# Mutating a minibinder against a jacalin-like lectin domain

The target is a jacalin-like lectin domain protein from Mycena albidolilacea; the sequence may represent just one domain of it. The site is a surface of strands and neighbouring loops, which a 64-residue minibinder meets mainly with its first helix and a long loop.

Target sequence: MTLHGGNGGEPFDDGTGGSVRPRLSAIIVRYGWRLDFIQCQYDDGTFTQGHGGEGGQEQVFQLLPDEHIVSISGRSADEVDGIQFTTNTGRQSPYFGGSGGNAFVDPAPQGMRLYSFRGRSAARVDALAPNWV

Starting binder: DPEMDRLLRNYLELARRPEKRQARAANSPGDGDDPPPGGPPEIILPEDTLRRLAEYKRRKAAAA

Structure prediction before any mutation:
Amino acid sequence: MTLHGGNGGEPFDDGTGGSVRPRLSAIIVRYGWRLDFIQCQYDDGTFTQGHGGEGGQEQVFQLLPDEHIVSISGRSADEVDGIQFTTNTGRQSPYFGGSGGNAFVDPAPQGMRLYSFRGRSAARVDALAPNWV
Amino acid sequence: DPEMDRLLRNYLELARRPEKRQARAANSPGDGDDPPPGGPPEIILPEDTLRRLAEYKRRKAAAA
Repeated sequence: MTLHGGNGGEPFDDGTGGSVRPRLSAIIVRYGWRLDFIQCQYDDGTFTQGHGGEGGQEQVFQLLPDEHIVSISGRSADEVDGIQFTTNTGRQSPYFGGSGGNAFVDPAPQGMRLYSFRGRSAARVDALAPNWV
Repeated sequence: DPEMDRLLRNYLELARRPEKRQARAANSPGDGDDPPPGGPPEIILPEDTLRRLAEYKRRKAAAA
């Protein structure tokens, strides 16, 4: 499967959950000129591991109870330059990142929603792809 | 209201977790269109939702 970004960093995959799959409730990002960090929160209060480094400013995109993410867009090249989320109700996050790289759009397959991420990271997020469920 | 309880609990958990990072980031001030690093954590929700959460939290405290 194709990741957005490059070949740096170490691989990660937060998976699609087990027999219990809590609802995605928020996405934590840090960013500056590039995407520095990403982590998911779920309705049961659990989190994925954080991926990336300590740089950038932190913002949290919290979902309403009836919301789920249906598209991820952004820009990438050798790393992920930035990312933006779109929900089923049409709400969009701010664009988190800088203006470098090339645009991409990664829409959920019909009837599916974002659960977590896979990719590569080290000091920043080197590559990223959604795990749709 | 169980949905509001969960939303509030998750919101408060998110607001608490960056306190250590917030202290570190306070040395990197920003004044552009972006939220400044080291300020209160910015949790992005619709403005009406933030108002509803604040009122709900106040009512729960008053009902205790």

All structures and outcomes here are computer predictions, and no binding has been measured. Each mutant is compared with the parent sequence, the best design so far, and replaces it only by ranking higher. Mutations always refer to the binder.

## E3R + L7E + L14N

Binder Glu3 and Leu7 rest on target Pro65, while Leu14 nestles among target Ala26, Ile28, Gln41, Phe47, Val60 and Gln62. What follows from reversing a charge and making both leucines polar?

Result: The mutant ranks far lower, with no reliable placement on the target. Asparagine probably suits the largely nonpolar patch under position 14 poorly, though any of the mutations could contribute.

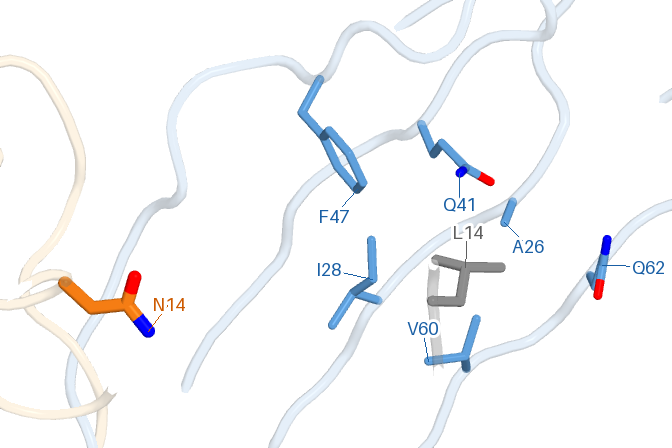
L14N, overlaid on the parent's pose near target Ile28, Phe47 and Val60, with the old side chain gray, the new one orange and target residues blue. These views use one predicted model apiece and draw its polar contacts as dashes; the description keeps to bonds found in a majority of the models.

## L7F + E13F

Binder Leu7 touches target Pro65 and makes a backbone hydrogen bond with Gln62; binder Glu13 lies against target Phe47. How do two aromatic rings fare here?

Result: This pair ranks lower. Phe7 contacts target Gln62, Leu64 and Pro65, and Phe13 still meets Phe47, but the pose shifts and position 7 loses its hydrogen bond. The added bulk may unseat the helix.

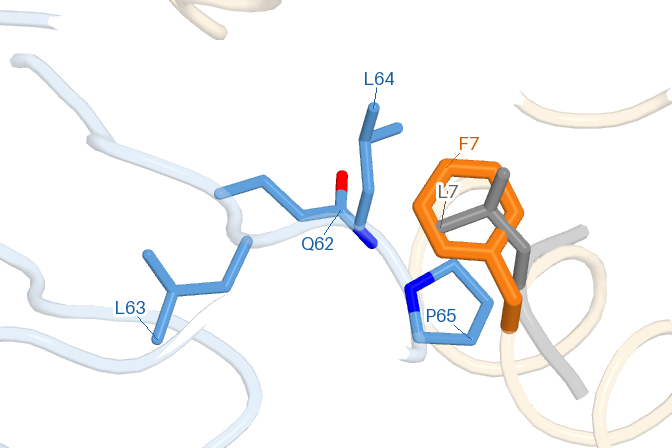
L7F beside target Gln62, Leu64 and Pro65.

## L14M + R24A + P35K

Binder Leu14 covers the patch around target Ile28 and Val60, whereas binder Arg24 and Pro35 only graze target Glu54 and Tyr31, respectively. What happens when all three change?

Result: The ranking drops. In a shifted pose, Met14 keeps most of leucine's partners but misses target Ala26 and Gln62; Ala24 and Lys35 make no lasting contact. Branched leucine may fit more snugly than flexible methionine.

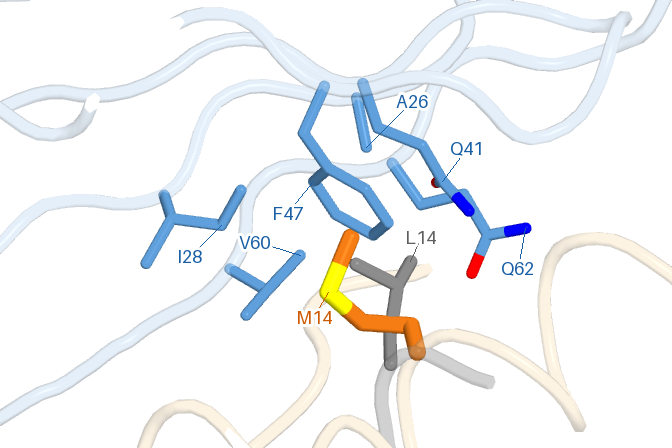
L14M among target Ala26, Ile28, Phe47, Val60 and Gln62.

## N10A + R24N + I44Y + R58E

Binder Asn10 hydrogen-bonds with target Gln41 and Asp43. Binder Ile44 pairs its backbone with target Val60 and Gln62 and sits against Val60, Phe61, Pro94 and Phe96. Binder Arg24 and Arg58 have little or no contact. Where does this combination rank?

Result: It ranks lower than the parent sequence. Tyr44 retains the backbone pairing and hydrogen-bonds to target Gln59, but no longer packs against Val60 or Phe96. Ala10 loses asparagine's bonds. Either loss could account for the decline.

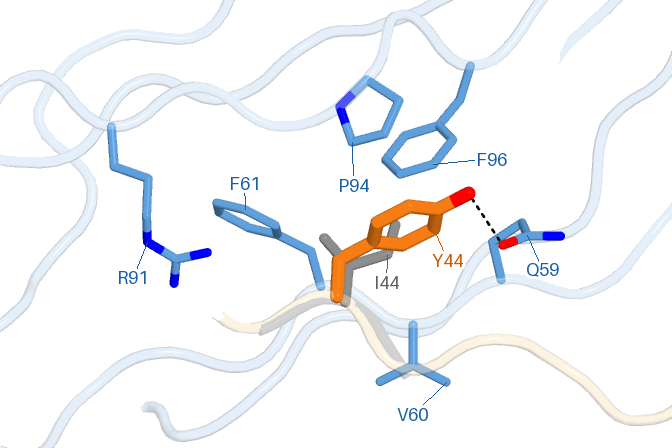
I44Y with target Gln59, Phe61, Pro94 and Phe96.

## N10Q + R21E + P35V + P46S

Binder Arg21 forms salt bridges with target Glu54 and Glu58, and binder Pro46 leans on target Leu64 and Arg91. The hydrogen-bonding Asn10 and peripheral Pro35 also change. What is the effect?

Result: A far lower ranking follows, and the binding geometry is uncertain. Glu21 would face two acidic residues, so repulsion is a plausible contributor.

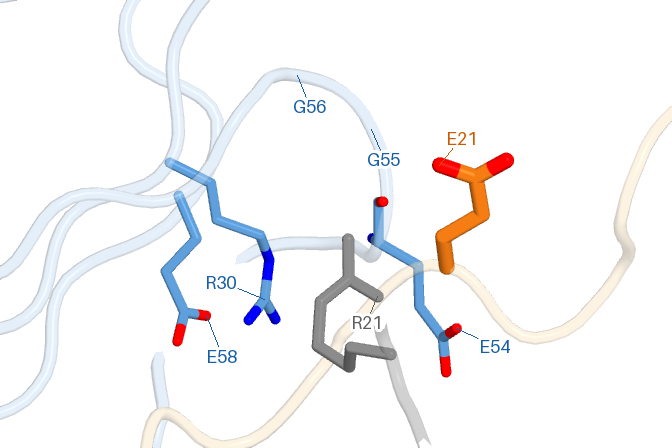
R21E, overlaid on the parent's pose near target Arg30, Glu54 and Glu58.

## R24K + I43L + I44D + L45A

Binder Ile43, Ile44 and Leu45 run along the target strand carrying Val60 and Gln62, with Ile44 reaching Phe61 and Phe96. Binder Arg24 brushes target Glu54. How does the design respond?

Result: The mutant ranks far lower and cannot be positioned with confidence. Asp44 is the likeliest cause, since burying a charge against aromatic rings is costly, although it is not tested alone.

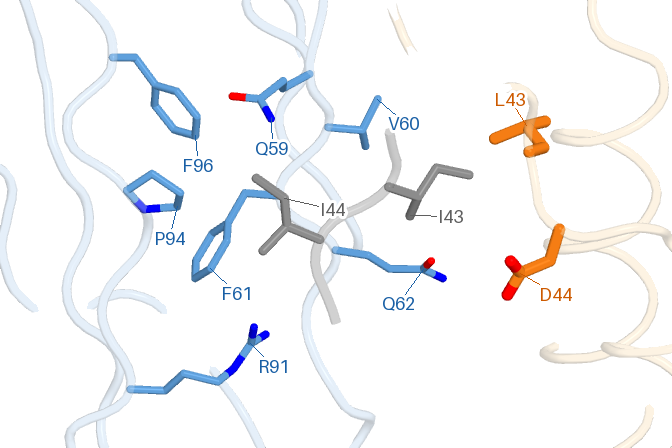
I44D and I43L, overlaid on the parent's pose near target Val60, Phe61, Gln62 and Phe96.

## R6K + N10A + P36A

Binder Arg6 just reaches target Asp43, binder Asn10 bonds to target Gln41 and Asp43, and binder Pro36 has no steady partner. What do these substitutions do?

Result: They rank far lower, leaving no dependable pose. Losing Asn10's hydrogen bonds may matter, but an earlier mutant with N10A kept its pose, so the contacts do not fully explain this fall.

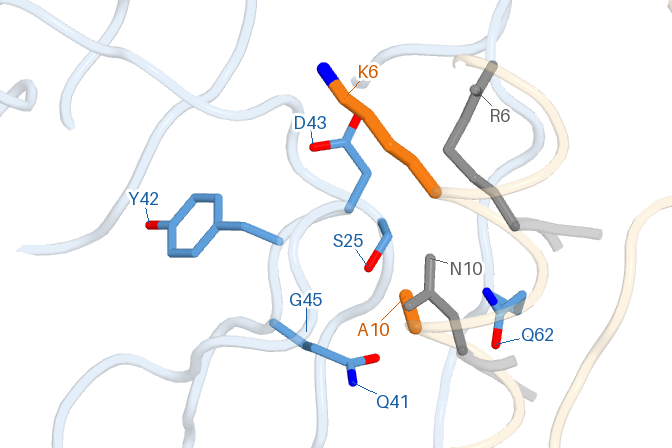
N10A and R6K near target Gln41 and Asp43.

## L7Y + R21N

Binder Leu7 meets target Pro65 near one end of the helix, and binder Arg21 pairs with target Glu54 and Glu58 farther along. How do tyrosine and asparagine compare?

Result: The ranking is far lower, and the prediction finds no convincing arrangement. Short, neutral asparagine cannot form salt bridges, and tyrosine may crowd position 7, as phenylalanine perhaps does.

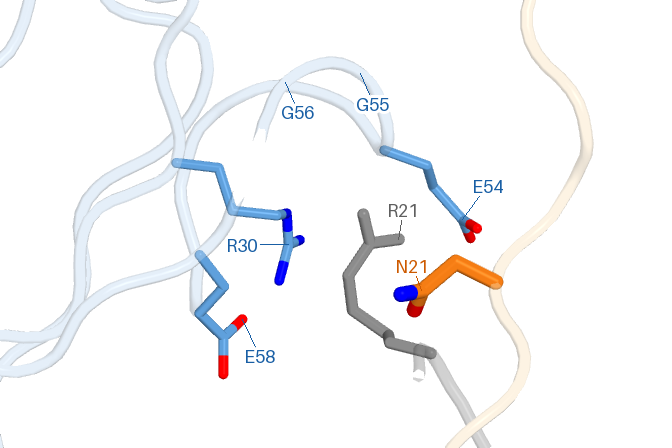
R21N, overlaid on the parent's pose near target Glu54 and Glu58.

## L14W + R21A + R24K + L45I

Binder Leu14 occupies the patch by target Ile28, Phe47 and Val60, and binder Arg21 engages the target glutamates. Binder Leu45 touches target Gln62, while Arg24 is marginal. What comes of replacing them together?

Result: This mutant also ranks far lower, without a trustworthy pose. Tryptophan may be too large for leucine's space, and alanine removes the salt bridges at position 21.

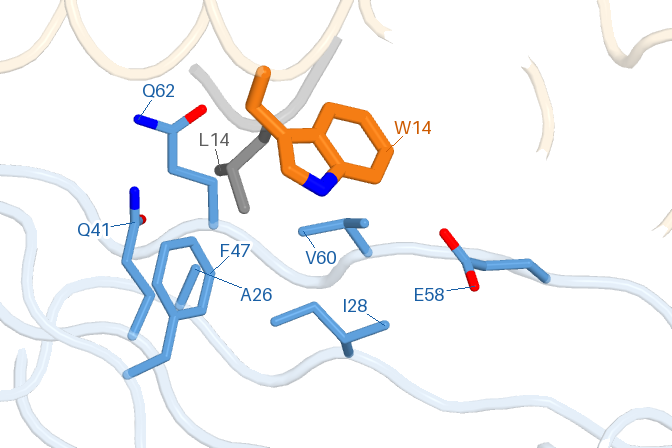
L14W, overlaid on the parent's pose among target Ile28, Gln41, Phe47 and Val60.

## R17K + P46W

Binder Arg17 lies across target Ile28 and Phe47, hydrogen-bonds to Gln39 and forms a salt bridge with Glu58. Binder Pro46 contacts target Leu64 and Arg91. What happens with lysine and tryptophan?

Result: Far lower is again the ranking, with the binder's position unresolved. Lysine keeps the charge but lacks arginine's flat, multidirectional bonding group. Alternatively, tryptophan may disturb the loop where it leads into the second helix.

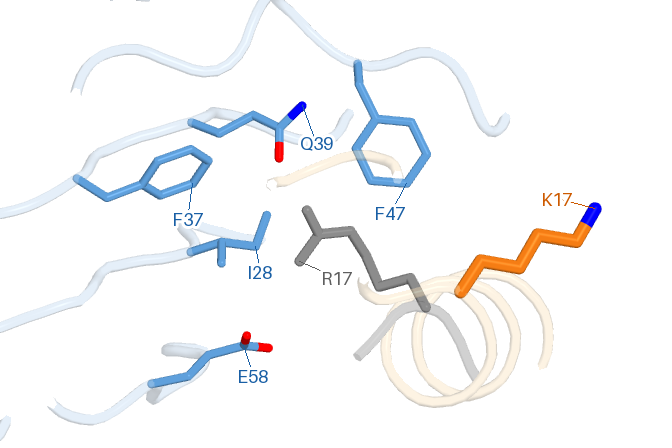
R17K near target Ile28, Gln39, Phe47 and Glu58.

## R21A + I43P

Binder Arg21 bridges target Glu54 and Glu58, despite lying near the like-charged Arg30. Binder Ile43 rests on target Val60 and Gln62. How does this pair perform?

Result: It ranks lower. Ala21 only skims target Arg30 and Glu58. Pro43 keeps isoleucine's partners, but neighbouring binder Glu42 loses its hydrogen bonds to target Gln59 and Val60. Lost salt bridges and a distorted backbone are both plausible causes.

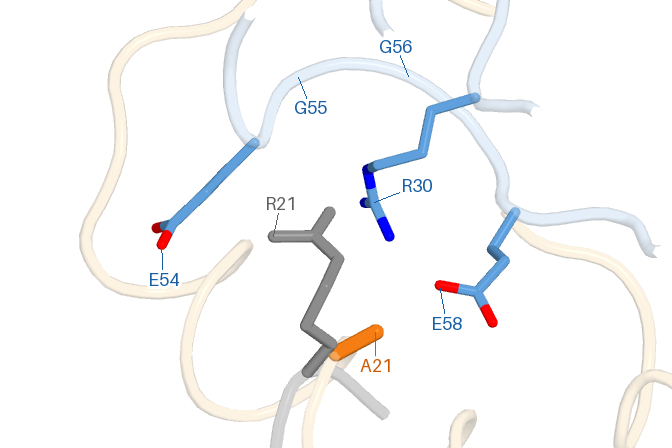
R21A near target Arg30, Glu54 and Glu58.

## L7T + Y11S

Binder Leu7 and Tyr11, one helical turn apart, lie against target Pro65 and Gln62, respectively. What do small polar side chains do here?

Result: The design ranks far lower and has no well-defined pose. Threonine and serine offer less surface for packing and favor helices less, which may loosen this stretch.

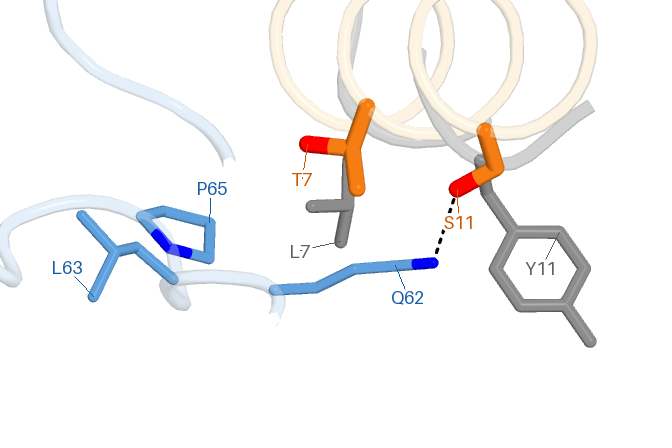
L7T and Y11S beside target Gln62 and Pro65.

## D33N + P35K + E42R

Binder Glu42 hydrogen-bonds to target Gln59 and pairs its backbone with Val60. Binder Asp33 has no lasting contact, and Pro35 grazes target Tyr31. What follows from a more positive loop?

Result: The mutant ranks higher and becomes the parent sequence. The pose shifts, and Arg42 forms a salt bridge with target Glu58 while keeping the backbone pairing. Binder Lys20 now reaches target Glu54; Asn33 and Lys35 touch little. Better charge matching is a likely reason, though no mutation is isolated.

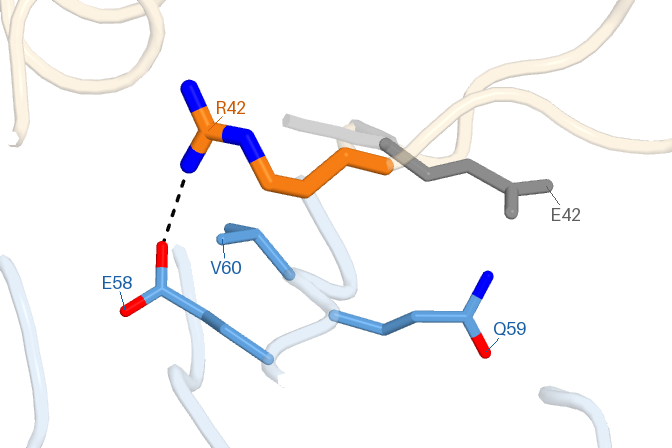
E42R beside target Glu58, Gln59 and Val60.

## E13I + P18V + G39E + P41A

Binder Glu13 touches target Phe47, and binder Pro41 now makes a backbone hydrogen bond with target Gln59. Binder Pro18 and Gly39 lack steady partners. How does this set compare?

Result: It ranks higher, and all four mutations are carried forward. With another shift in pose, Ile13 meets target Phe47 and Glu39 gains a backbone hydrogen bond with target Gln57, while Val18 and Ala41 touch only lightly. A nonpolar neighbour for Phe47 could help, as could removing a proline from the helix.

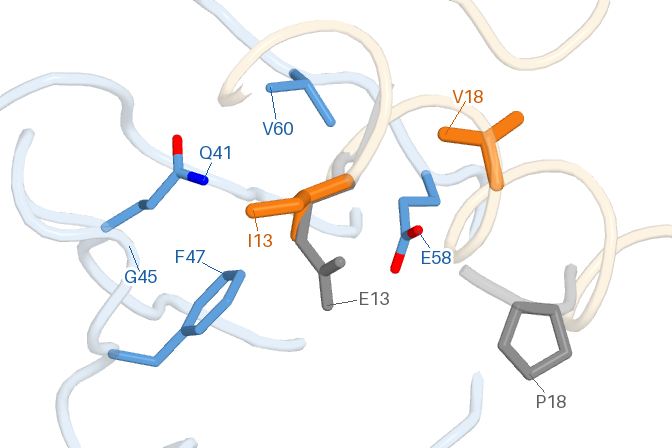
E13I and P18V near target Phe47, Glu58 and Val60.

## R21F + P46V

Binder Arg21 now has a salt bridge with target Glu54 and hydrogen bonds to the backbone of Glu54 and Gly56. Binder Pro46 still meets target Leu64 and Arg91. What do two hydrophobic replacements bring?

Result: The ranking falls far lower. In a shifted pose, Phe21 lies against target Arg30, Glu54, Gln57 and Glu58 without arginine's polar bonds, and Val46 loses contact. Packing alone seems a poor substitute in such polar surroundings.

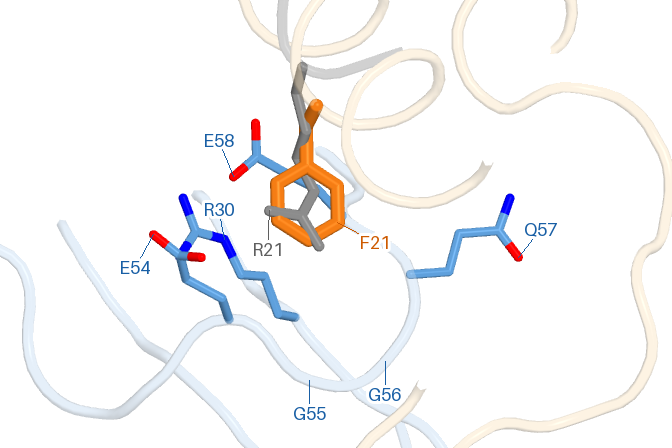
R21F among target Arg30, Glu54, Gln57 and Glu58.

## A25R + I43V

Binder Ala25 has no steady contact, and binder Ile43 sits on target Val60 and Gln62. What results from lengthening one and shortening the other?

Result: This mutant ranks higher and takes over as the parent sequence. Arg25 hydrogen-bonds to the backbone of target Glu54, and Val43 keeps isoleucine's partners. Binder Leu7 regains its backbone bond with target Gln62, though Tyr11 loses touch with that residue. The new arginine bond may explain the gain, but the two mutations are not separated.

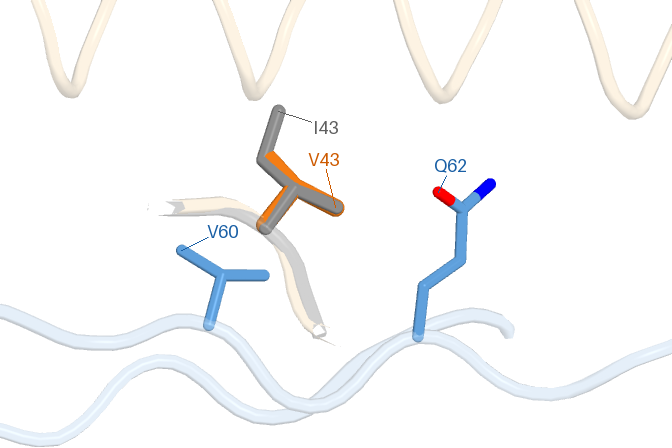
I43V against target Val60 and Gln62.

## What this target wants from a binder

The best design carries E13I + P18V + A25R + D33N + P35K + G39E + P41A + E42R + I43V. It ranks far higher than the starting binder, and its interface is predicted with confidence.

Final binder: DPEMDRLLRNYLILARRVEKRQARRANSPGDGNDKPPGEPARVILPEDTLRRLAEYKRRKAAAA

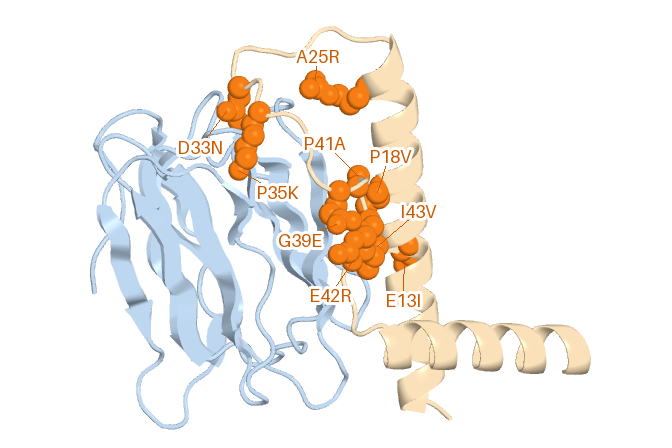
The whole final complex, with the target pale blue, the binder pale orange and side chains that differ from the start as orange spheres.

Every mutant combines mutations, so preferences at single positions are inferences. On the binder's helix, the predictions favor medium-sized aliphatic side chains: Leu7 at target Pro65, Ile13 at Phe47, and Leu14 on the Ile28, Phe47 and Val60 patch. Binder Asn10 supplies a hydrogen bond to target Asp43, and arginines at 17, 21 and 25 suit the acidic region around target Glu54 and Glu58.

In the binder's loop, the predictions favor backbone pairing of positions 42 and 44 with target Val60 and Gln62. The preferred side chains are arginine at 42, valine or isoleucine at 43, isoleucine at 44 against target Phe61 and Phe96, and proline at 46 against target Leu64 and Arg91.

The predictions disfavor mutants that place aromatic or polar residues at binder positions 7 or 14, put aspartate or tyrosine at 44, or replace Asn10, Arg17, Arg21 or Pro46.